# Shaping a minibinder for a Rhodococcus equi virulence protein

An arginine sits on a helix of the Rhodococcus equi virulence-associated protein, with tyrosines close by and glycine-rich strands completing the site. That protein is our target, and the binder is an 88-residue miniprotein. Every structure here is computed, and each verdict on binding is a prediction from a modeled interface rather than a measurement.

Target sequence: MVTTMTKCSNLRQQIMDDVQRRYGEYLDKDKVSCITSKIAAAENKYPAKTTLASAIFYIKVDTQITSEGGKHFSGNAGGLSSPGGGVLFGDLYTDDLDDLYTNTVSFQITMTPVFCSVLFFDSASNLLGHFEGGGVSTVSGVAGGTGSWS

Starting binder: SKKEALKEKIKEFEDAIEDVKKEEPKNEIQEIFLKFTLERKEEFLSELKKYLDGKIKSVSVKYPKDGFLFSLVEQKDGSFKISVEKLN

Predicted structure:
Amino acid sequence: MVTTMTKCSNLRQQIMDDVQRRYGEYLDKDKVSCITSKIAAAENKYPAKTTLASAIFYIKVDTQITSEGGKHFSGNAGGLSSPGGGVLFGDLYTDDLDDLYTNTVSFQITMTPVFCSVLFFDSASNLLGHFEGGGVSTVSGVAGGTGSWS
Amino acid sequence: SKKEALKEKIKEFEDAIEDVKKEEPKNEIQEIFLKFTLERKEEFLSELKKYLDGKIKSVSVKYPKDGFLFSLVEQKDGSFKISVEKLN
């Protein structure tokens, strides 16, 4: 139990460090702090899976909330990654599912061989939710783009 | 021919770059990724053009912040493919 929770905290810290590193010079400091605080405090979760396909500069991403009645995110991203595909299982974290479903317009995906995160943003660059998962993937990299829930 | 295949690859990159430039960003997050993508594609395109002009004998571009090495690889049929290798 403790080891599993410590490992989850380390992965969240890596996601938070990436947000600070990637956006710290471009977004307002309070905005970046709000994003990282929401990731750190995330507790309300829904089982989910993310599938992805990469053609190196273009990544197609689908995140499905797998509980009954769950919606499906579909997005396309530009970025840099190794080619291939993956299926990652985990949880989608959000404090307001309806807001996430209605107002997501953009996302960031970060991929390693063992871990995947997807951050979902509204039109004002507020974080609406995020996915954390692991599984089988040949793709490493980072990308961001647009998409929506349906 | 080899030269024609290379020109086709270059046109692929030029077209993709124009598509990125035409996108209207939906928020600041997406705008950052559009700029990121554009910079990487333009850097690789620049090396492709040097290769076409004979100024370099191979194309390899390191993206150290991203942890990748991209290389242009000639196939047996004369076409070109991009190879991706993880750094470290």

Each variant changes the incumbent, the best binder so far, and replaces it only if predicted to bind better.

## 1. Position 86

Checked in silico, K to R at position 86 looks like an upgrade. On the binder's third strand, K86 has no lasting contact with the target, while R86 forms a salt bridge with target D18. Arginine's broad charged tip probably meets the carboxylate more easily. R86 is carried forward.

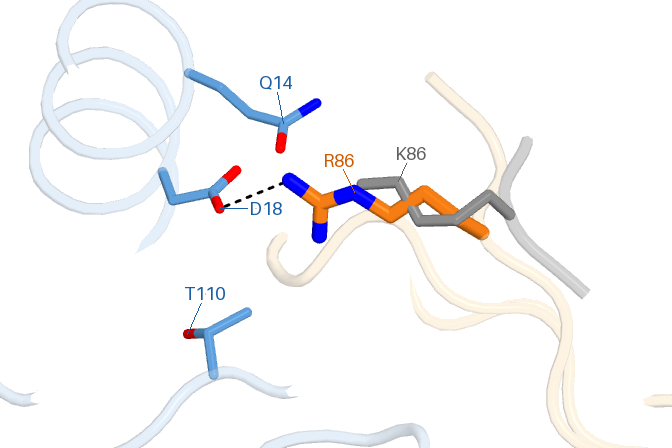
K to R at position 86 near target Q14, D18 and T110, with the old binder laid onto the new pose (old side chain gray, new orange, target residues blue). Here and below, any dashes link polar atoms that lie close in one sampled model; the text follows the consensus of the predictions, so the two can differ.

## 2. Position 66

My guess from the model is that D to E at position 66 weakens binding. The binder's loop residue D66 makes a salt bridge with target R22 and touches target V142. Glutamate keeps only the V142 contact, suggesting that the extra carbon puts the charge out of position.

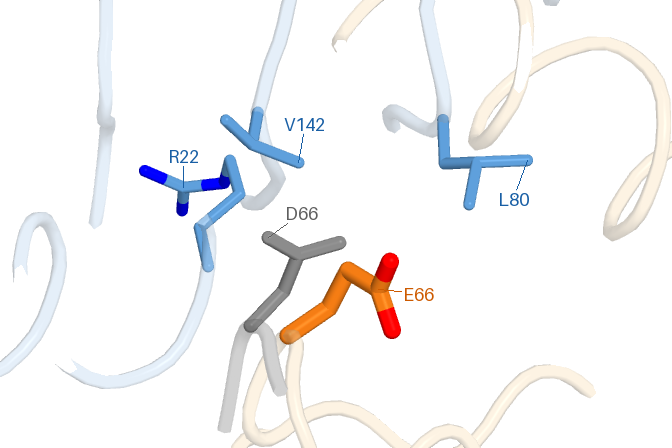
D to E at position 66 with target R22, L80 and V142.

## 3. Position 19

With D to E at position 19, predicted affinity declines relative to the incumbent. D19, on the binder's first helix, rests against target Y58 and hydrogen-bonds to it. E19 makes no steady contact, and binder K41 loses its hydrogen bond to the target G79 backbone. The shorter acid appears to fit better.

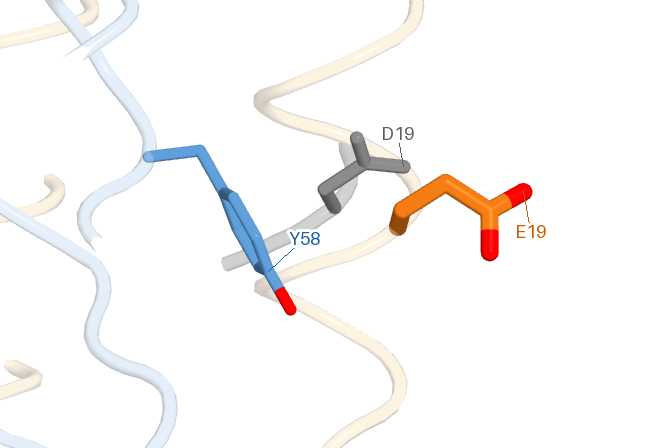
D to E at position 19 with target Y58.

## 4. Position 26

Under K to M at position 26, predicted binding is severely impaired. The binder's K26 lies in a loop against target V105 and T146. Methionine has a similar shape without the charge, yet the model can no longer place the binder reliably. The old contacts do not explain so large a loss.

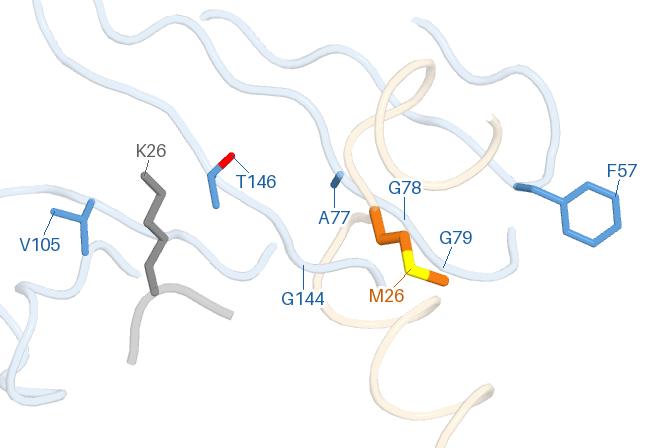
K to M at position 26, laid onto the earlier pose, with target residues including F57, V105 and T146.

## 5. Positions 29 and 40

Introduced together, I to W at position 29 and R to Q at position 40 produce a large predicted loss in binding. Both are on the binder's second helix. I29 nestles among target Y23, L27, F121 and S125, while R40 has no steady partner. The variant has no trustworthy pose. Tryptophan may overfill that pocket, but neither change is tested alone.

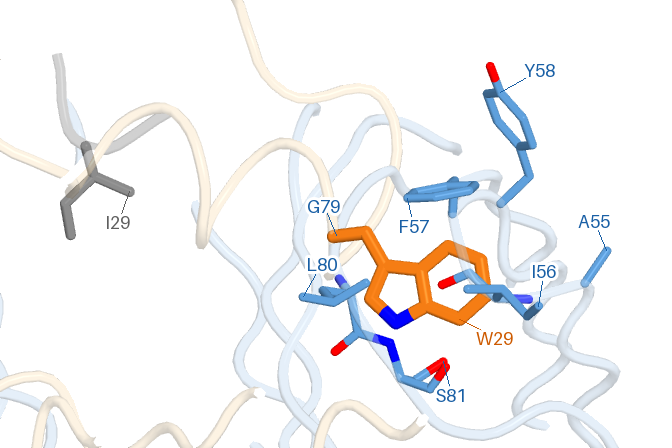
I to W at position 29, laid onto the earlier pose, with target residues including F57, Y58 and L80.

## 6. Position 16

A to W at position 16, checked in silico, looks like a downgrade. A16, on the binder's first helix, touches target F57. Tryptophan adds a hydrogen bond to that residue's backbone and reaches target Y58 and G78, but binder D19 loses its hydrogen bond to Y58. The added bulk may cost more than it earns.

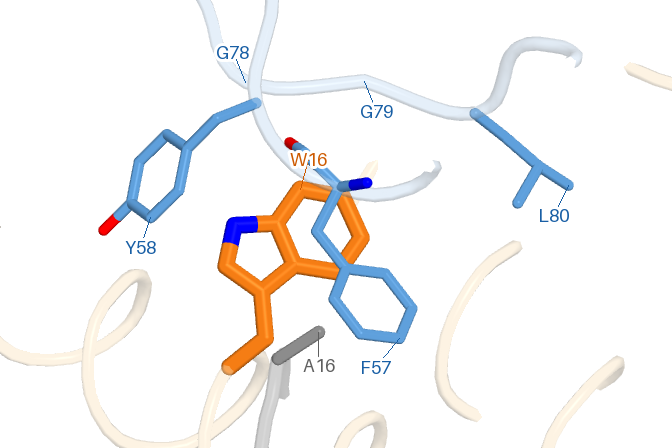
A to W at position 16 with target F57, Y58 and G78.

## 7. Position 68

I expect F to Y at position 68 to leave binding about the same. F68, on the binder's second strand, lies against target T110 and G141. Tyrosine keeps both, touches target V142 and hydrogen-bonds to the backbone of target M111 and G141. The cost of taking a hydroxyl out of water may cancel those gains. The incumbent keeps F68.

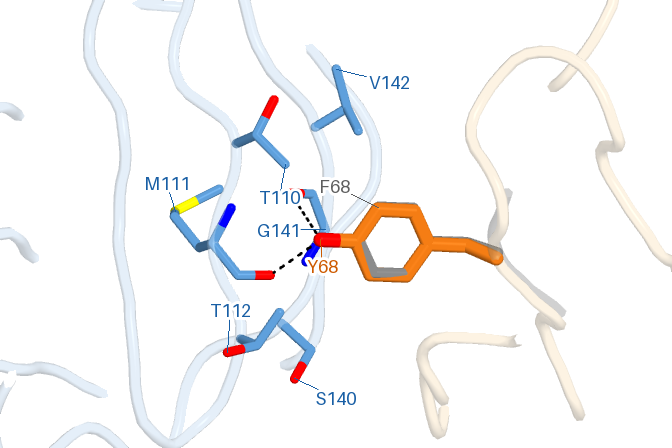
F to Y at position 68 with target T110, M111, G141 and V142.

## 8. Position 84

With V to A at position 84, computed affinity improves over the incumbent. On the binder's third strand, V84 touches target S81, S82 and S140, while alanine keeps only S140. However, binder F68 gains target T112, binder F70 gains target G141, and binder I82 gains target L80. The smaller side chain seems to let the sheet settle closer. A84 is carried forward.

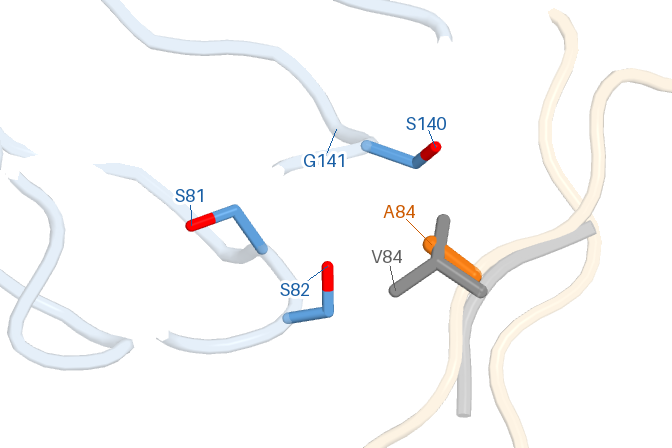
V to A at position 84 with target S81, S82 and S140.

## 9. Position 33

Modeled binding under F to L at position 33 is impaired. From the binder's second helix, F33 spreads over target R22, Q108 and V142 through G144. Leucine touches only target Y23 and Q108. A flat ring probably covers this stretch of mostly small residues better than a branched chain can.

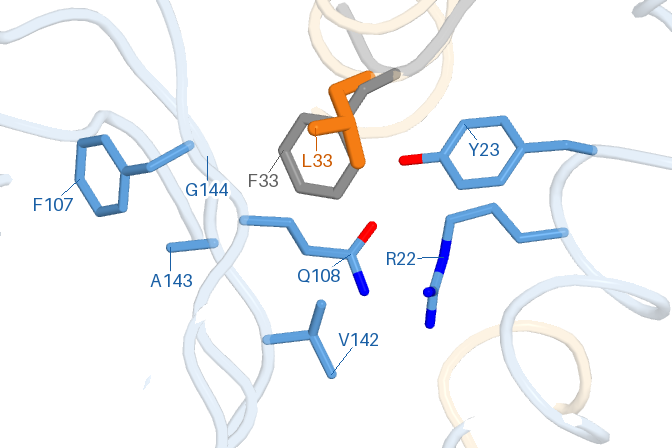
F to L at position 33 with target R22, Y23, Q108 and V142 through G144.

## 10. Positions 16 and 66

Introduced into the incumbent, A to G at position 16 and D to V at position 66 produce a predicted loss in binding. Glycine gives up the contact with target F57. Valine abandons the salt bridge with target R22 and touches target L80 instead, as the whole pose shifts. Either change could be responsible.

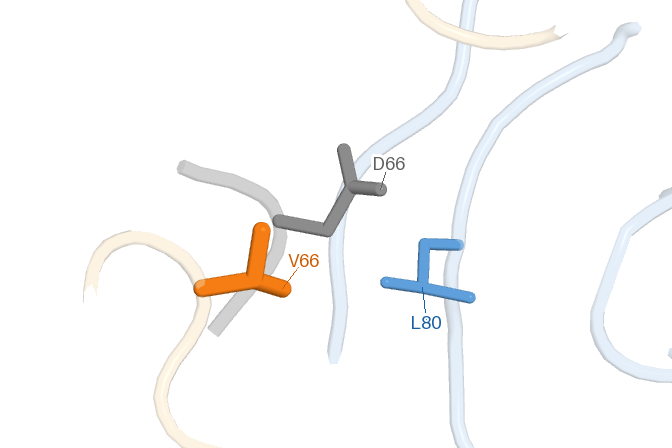
D to V at position 66 near target L80, with the old binder laid onto the new pose.

## 11. Position 16

Checked in silico, A to V at position 16 looks like a step down. Valine still touches target F57, but binder I82 loses target L80 and binder R86 loses target T112. Valine is also a poorer helix former. Taken with tryptophan and glycine, this suggests that alanine is about the size this spot accommodates.

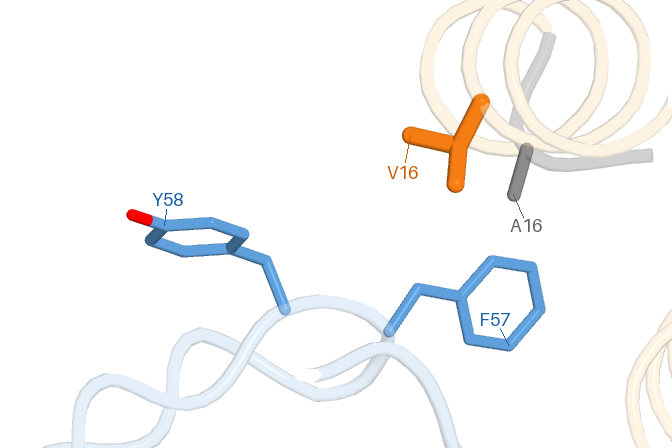
A to V at position 16 with target F57 and Y58.

## 12. Positions 27 and 84

My guess from the model is that N to S at position 27 with A to L at position 84 greatly weakens binding. The binder's loop residue N27 hydrogen-bonds to target S106 and the backbone of target D122. Serine only grazes S106, and binder E28 loses its backbone hydrogen bond to target S125. Binder L84 touches target S140 and G141, restoring bulk where trimming helped. Their separate effects are unknown.

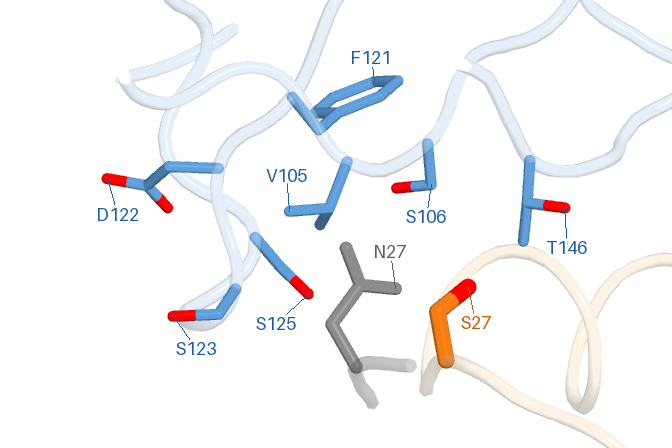
N to S at position 27 with target S106, D122, S123 and S125.

## 13. Position 30

With Q to H at position 30, affinity in silico falls below the incumbent's. Q30, on the binder's second helix, only brushes target S106, G145 and T146. Histidine sits more firmly against the latter pair, but binder F36 loses target R22 and Y26, and binder K65 also loses Y26. The local gain may disturb how the helix sits.

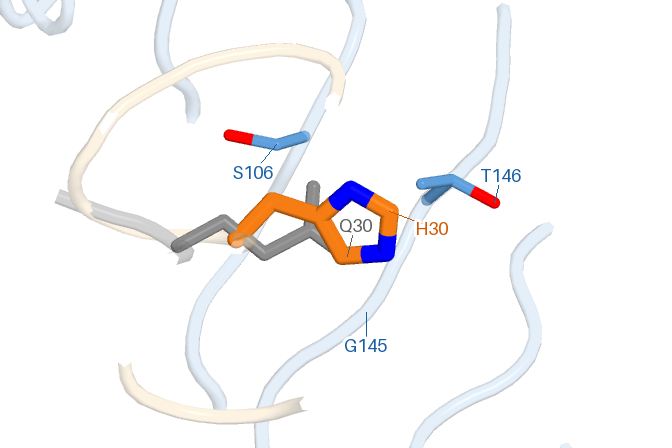
Q to H at position 30 with target S106, G145 and T146.

## 14. Position 68

Under F to L at position 68, predicted binding is badly impaired. The binder's F68 now covers target T110, T112 and S140 through V142, whereas leucine scarcely reaches V142. Binder F70 and I82 lose contacts too. Since tyrosine is tolerated, the aromatic ring seems to be what matters.

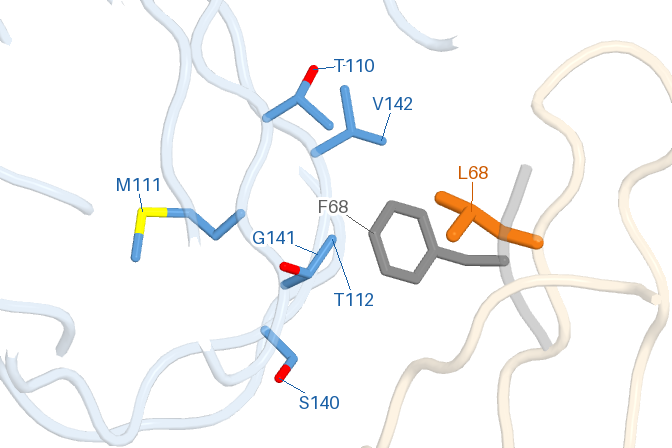
F to L at position 68 with target T110, T112 and S140 through V142.

## 15. Positions 13 and 36

Together, F to I at position 13 and F to Y at position 36 produce a loss in modeled binding. On the binder's first helix, F13 spans target F57 and L80, but isoleucine reaches only F57. On the second, F36 leans on target R22 and Y26, while tyrosine has no steady contact. Both changes shed packing, so neither can be singled out.

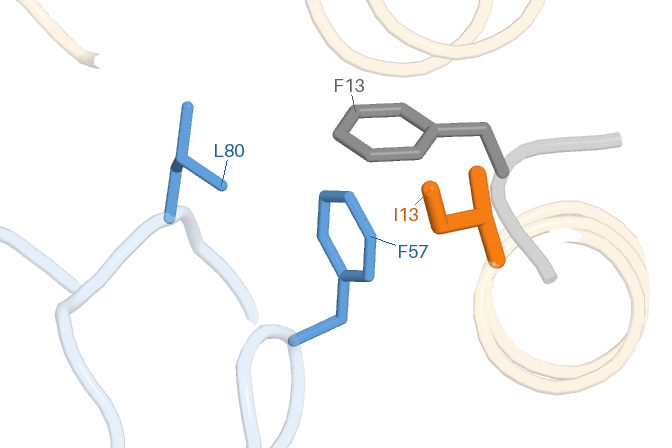
F to I at position 13 with target F57 and L80.

## 16. Position 66

Checked in silico on the current incumbent, D to E at position 66 again looks like a downgrade. Binder E66 keeps target V142 and hydrogen-bonds to target R22 through backbone, but the salt bridge is gone. Every replacement tried here loses that bridge, which points to a need for both aspartate's charge and its length.

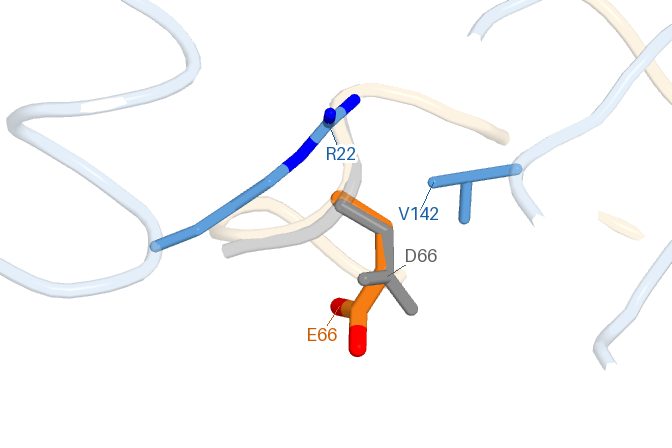
D to E at position 66 with target R22 and V142.

## 17. Positions 36 and 37

I expect F to L at position 36 with T to E at position 37 to strengthen binding. On the binder's second helix, leucine preserves the contacts with target R22 and Y26. T37 only skims target G79, while glutamate lies along target G78 and G79 and hydrogen-bonds to the G79 backbone. Glycines leave backbone accessible, which plausibly suits a long polar side chain. Neither change is isolated, and both are carried forward.

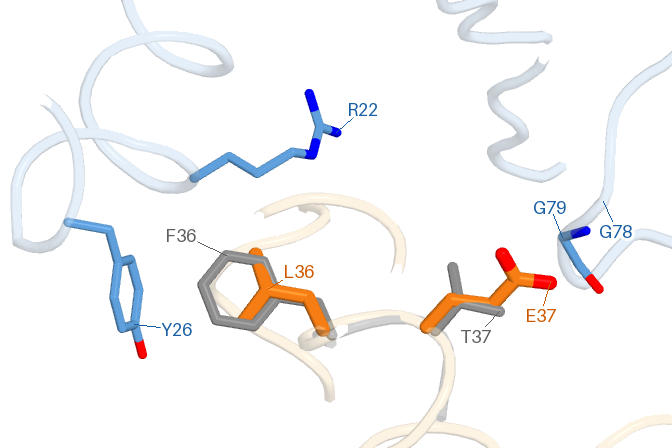
F to L at position 36 and T to E at position 37 with target R22, Y26, G78 and G79.

## 18. Position 32

With I to V at position 32, computed affinity drops far below the incumbent's. I32, on the binder's second helix, fits against target Y23, Y26 and L27. Valine, one carbon smaller, loses L27, and binder L36 comes away from target R22 and Y26. This hydrophobic patch apparently needs to be fully filled.

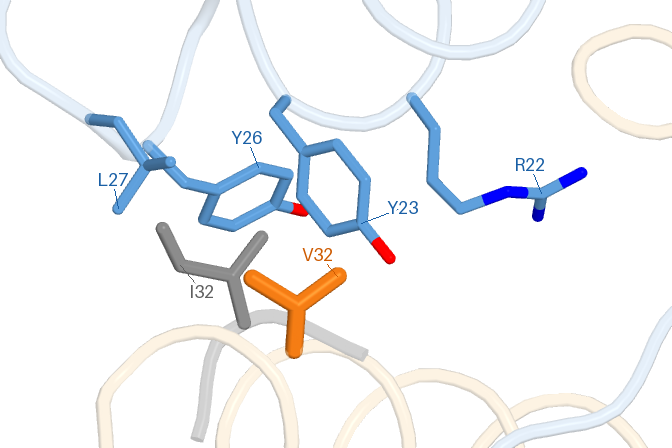
I to V at position 32 with target R22, Y23, Y26 and L27.

## 19. Position 37

Under E to Y at position 37, predicted binding is strongly impaired. Tyrosine still lies over target G78 and G79 but loses the hydrogen bond to the G79 backbone, and binder D66 loses target V142. Covering the glycines seems insufficient without a well-placed polar group. E37 stays.

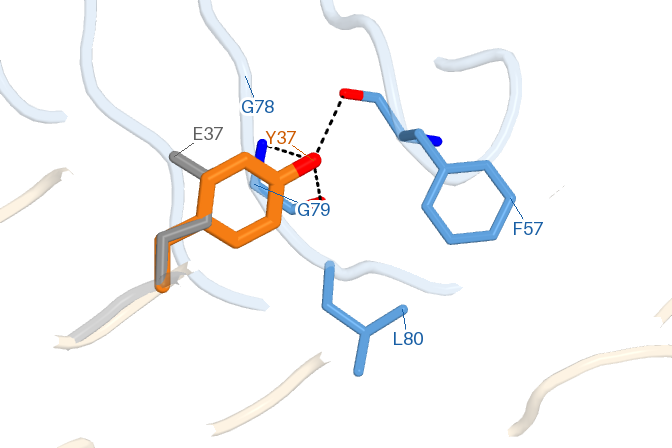
E to Y at position 37 with target F57, G78, G79 and L80.

## What this target wants

The best design is variant 17, which carries L36, E37, A84 and R86. It has a confidently modeled interface and is predicted to bind far better than the starting binder.

Final binder: SKKEALKEKIKEFEDAIEDVKKEEPKNEIQEIFLKLELERKEEFLSELKKYLDGKIKSVSVKYPKDGFLFSLVEQKDGSFKISAERLN

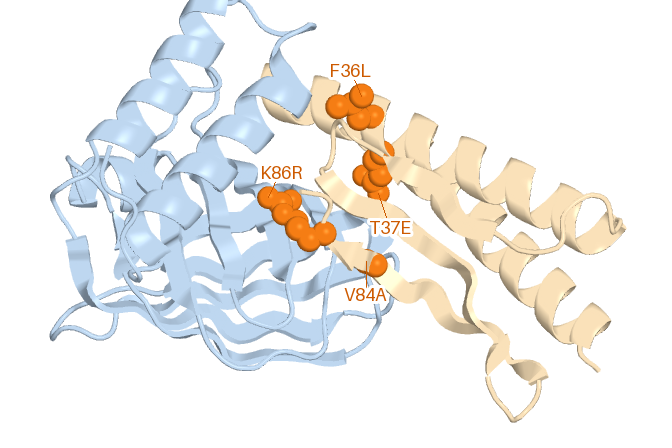
The final complex, with the target pale blue, the binder pale orange and side chains that differ from the start as orange spheres.

The predictions favor a closely fitted hydrophobic center. Binder I29 and I32 fill the patch around target Y23 and L27, with binder L36 beside them. Aromatic rings at binder positions 33 and 68 cover the target strand around G141 to G144, and binder F13 spans target F57 and L80. Binder positions 16 and 84 do best with alanine.

Around that center, the predictions favor polar side chains with a particular reach: binder D19 for target Y58, D66 for target R22, R86 for target D18, and E37 for the target G79 backbone. The binder's K26 and Q30 are best retained, as is probably N27.

They disfavor lengthening the aspartates at binder positions 19 and 66, shrinking positions 32, 33 or 68, and adding bulk merely to gain contacts, since a local gain often comes with losses elsewhere.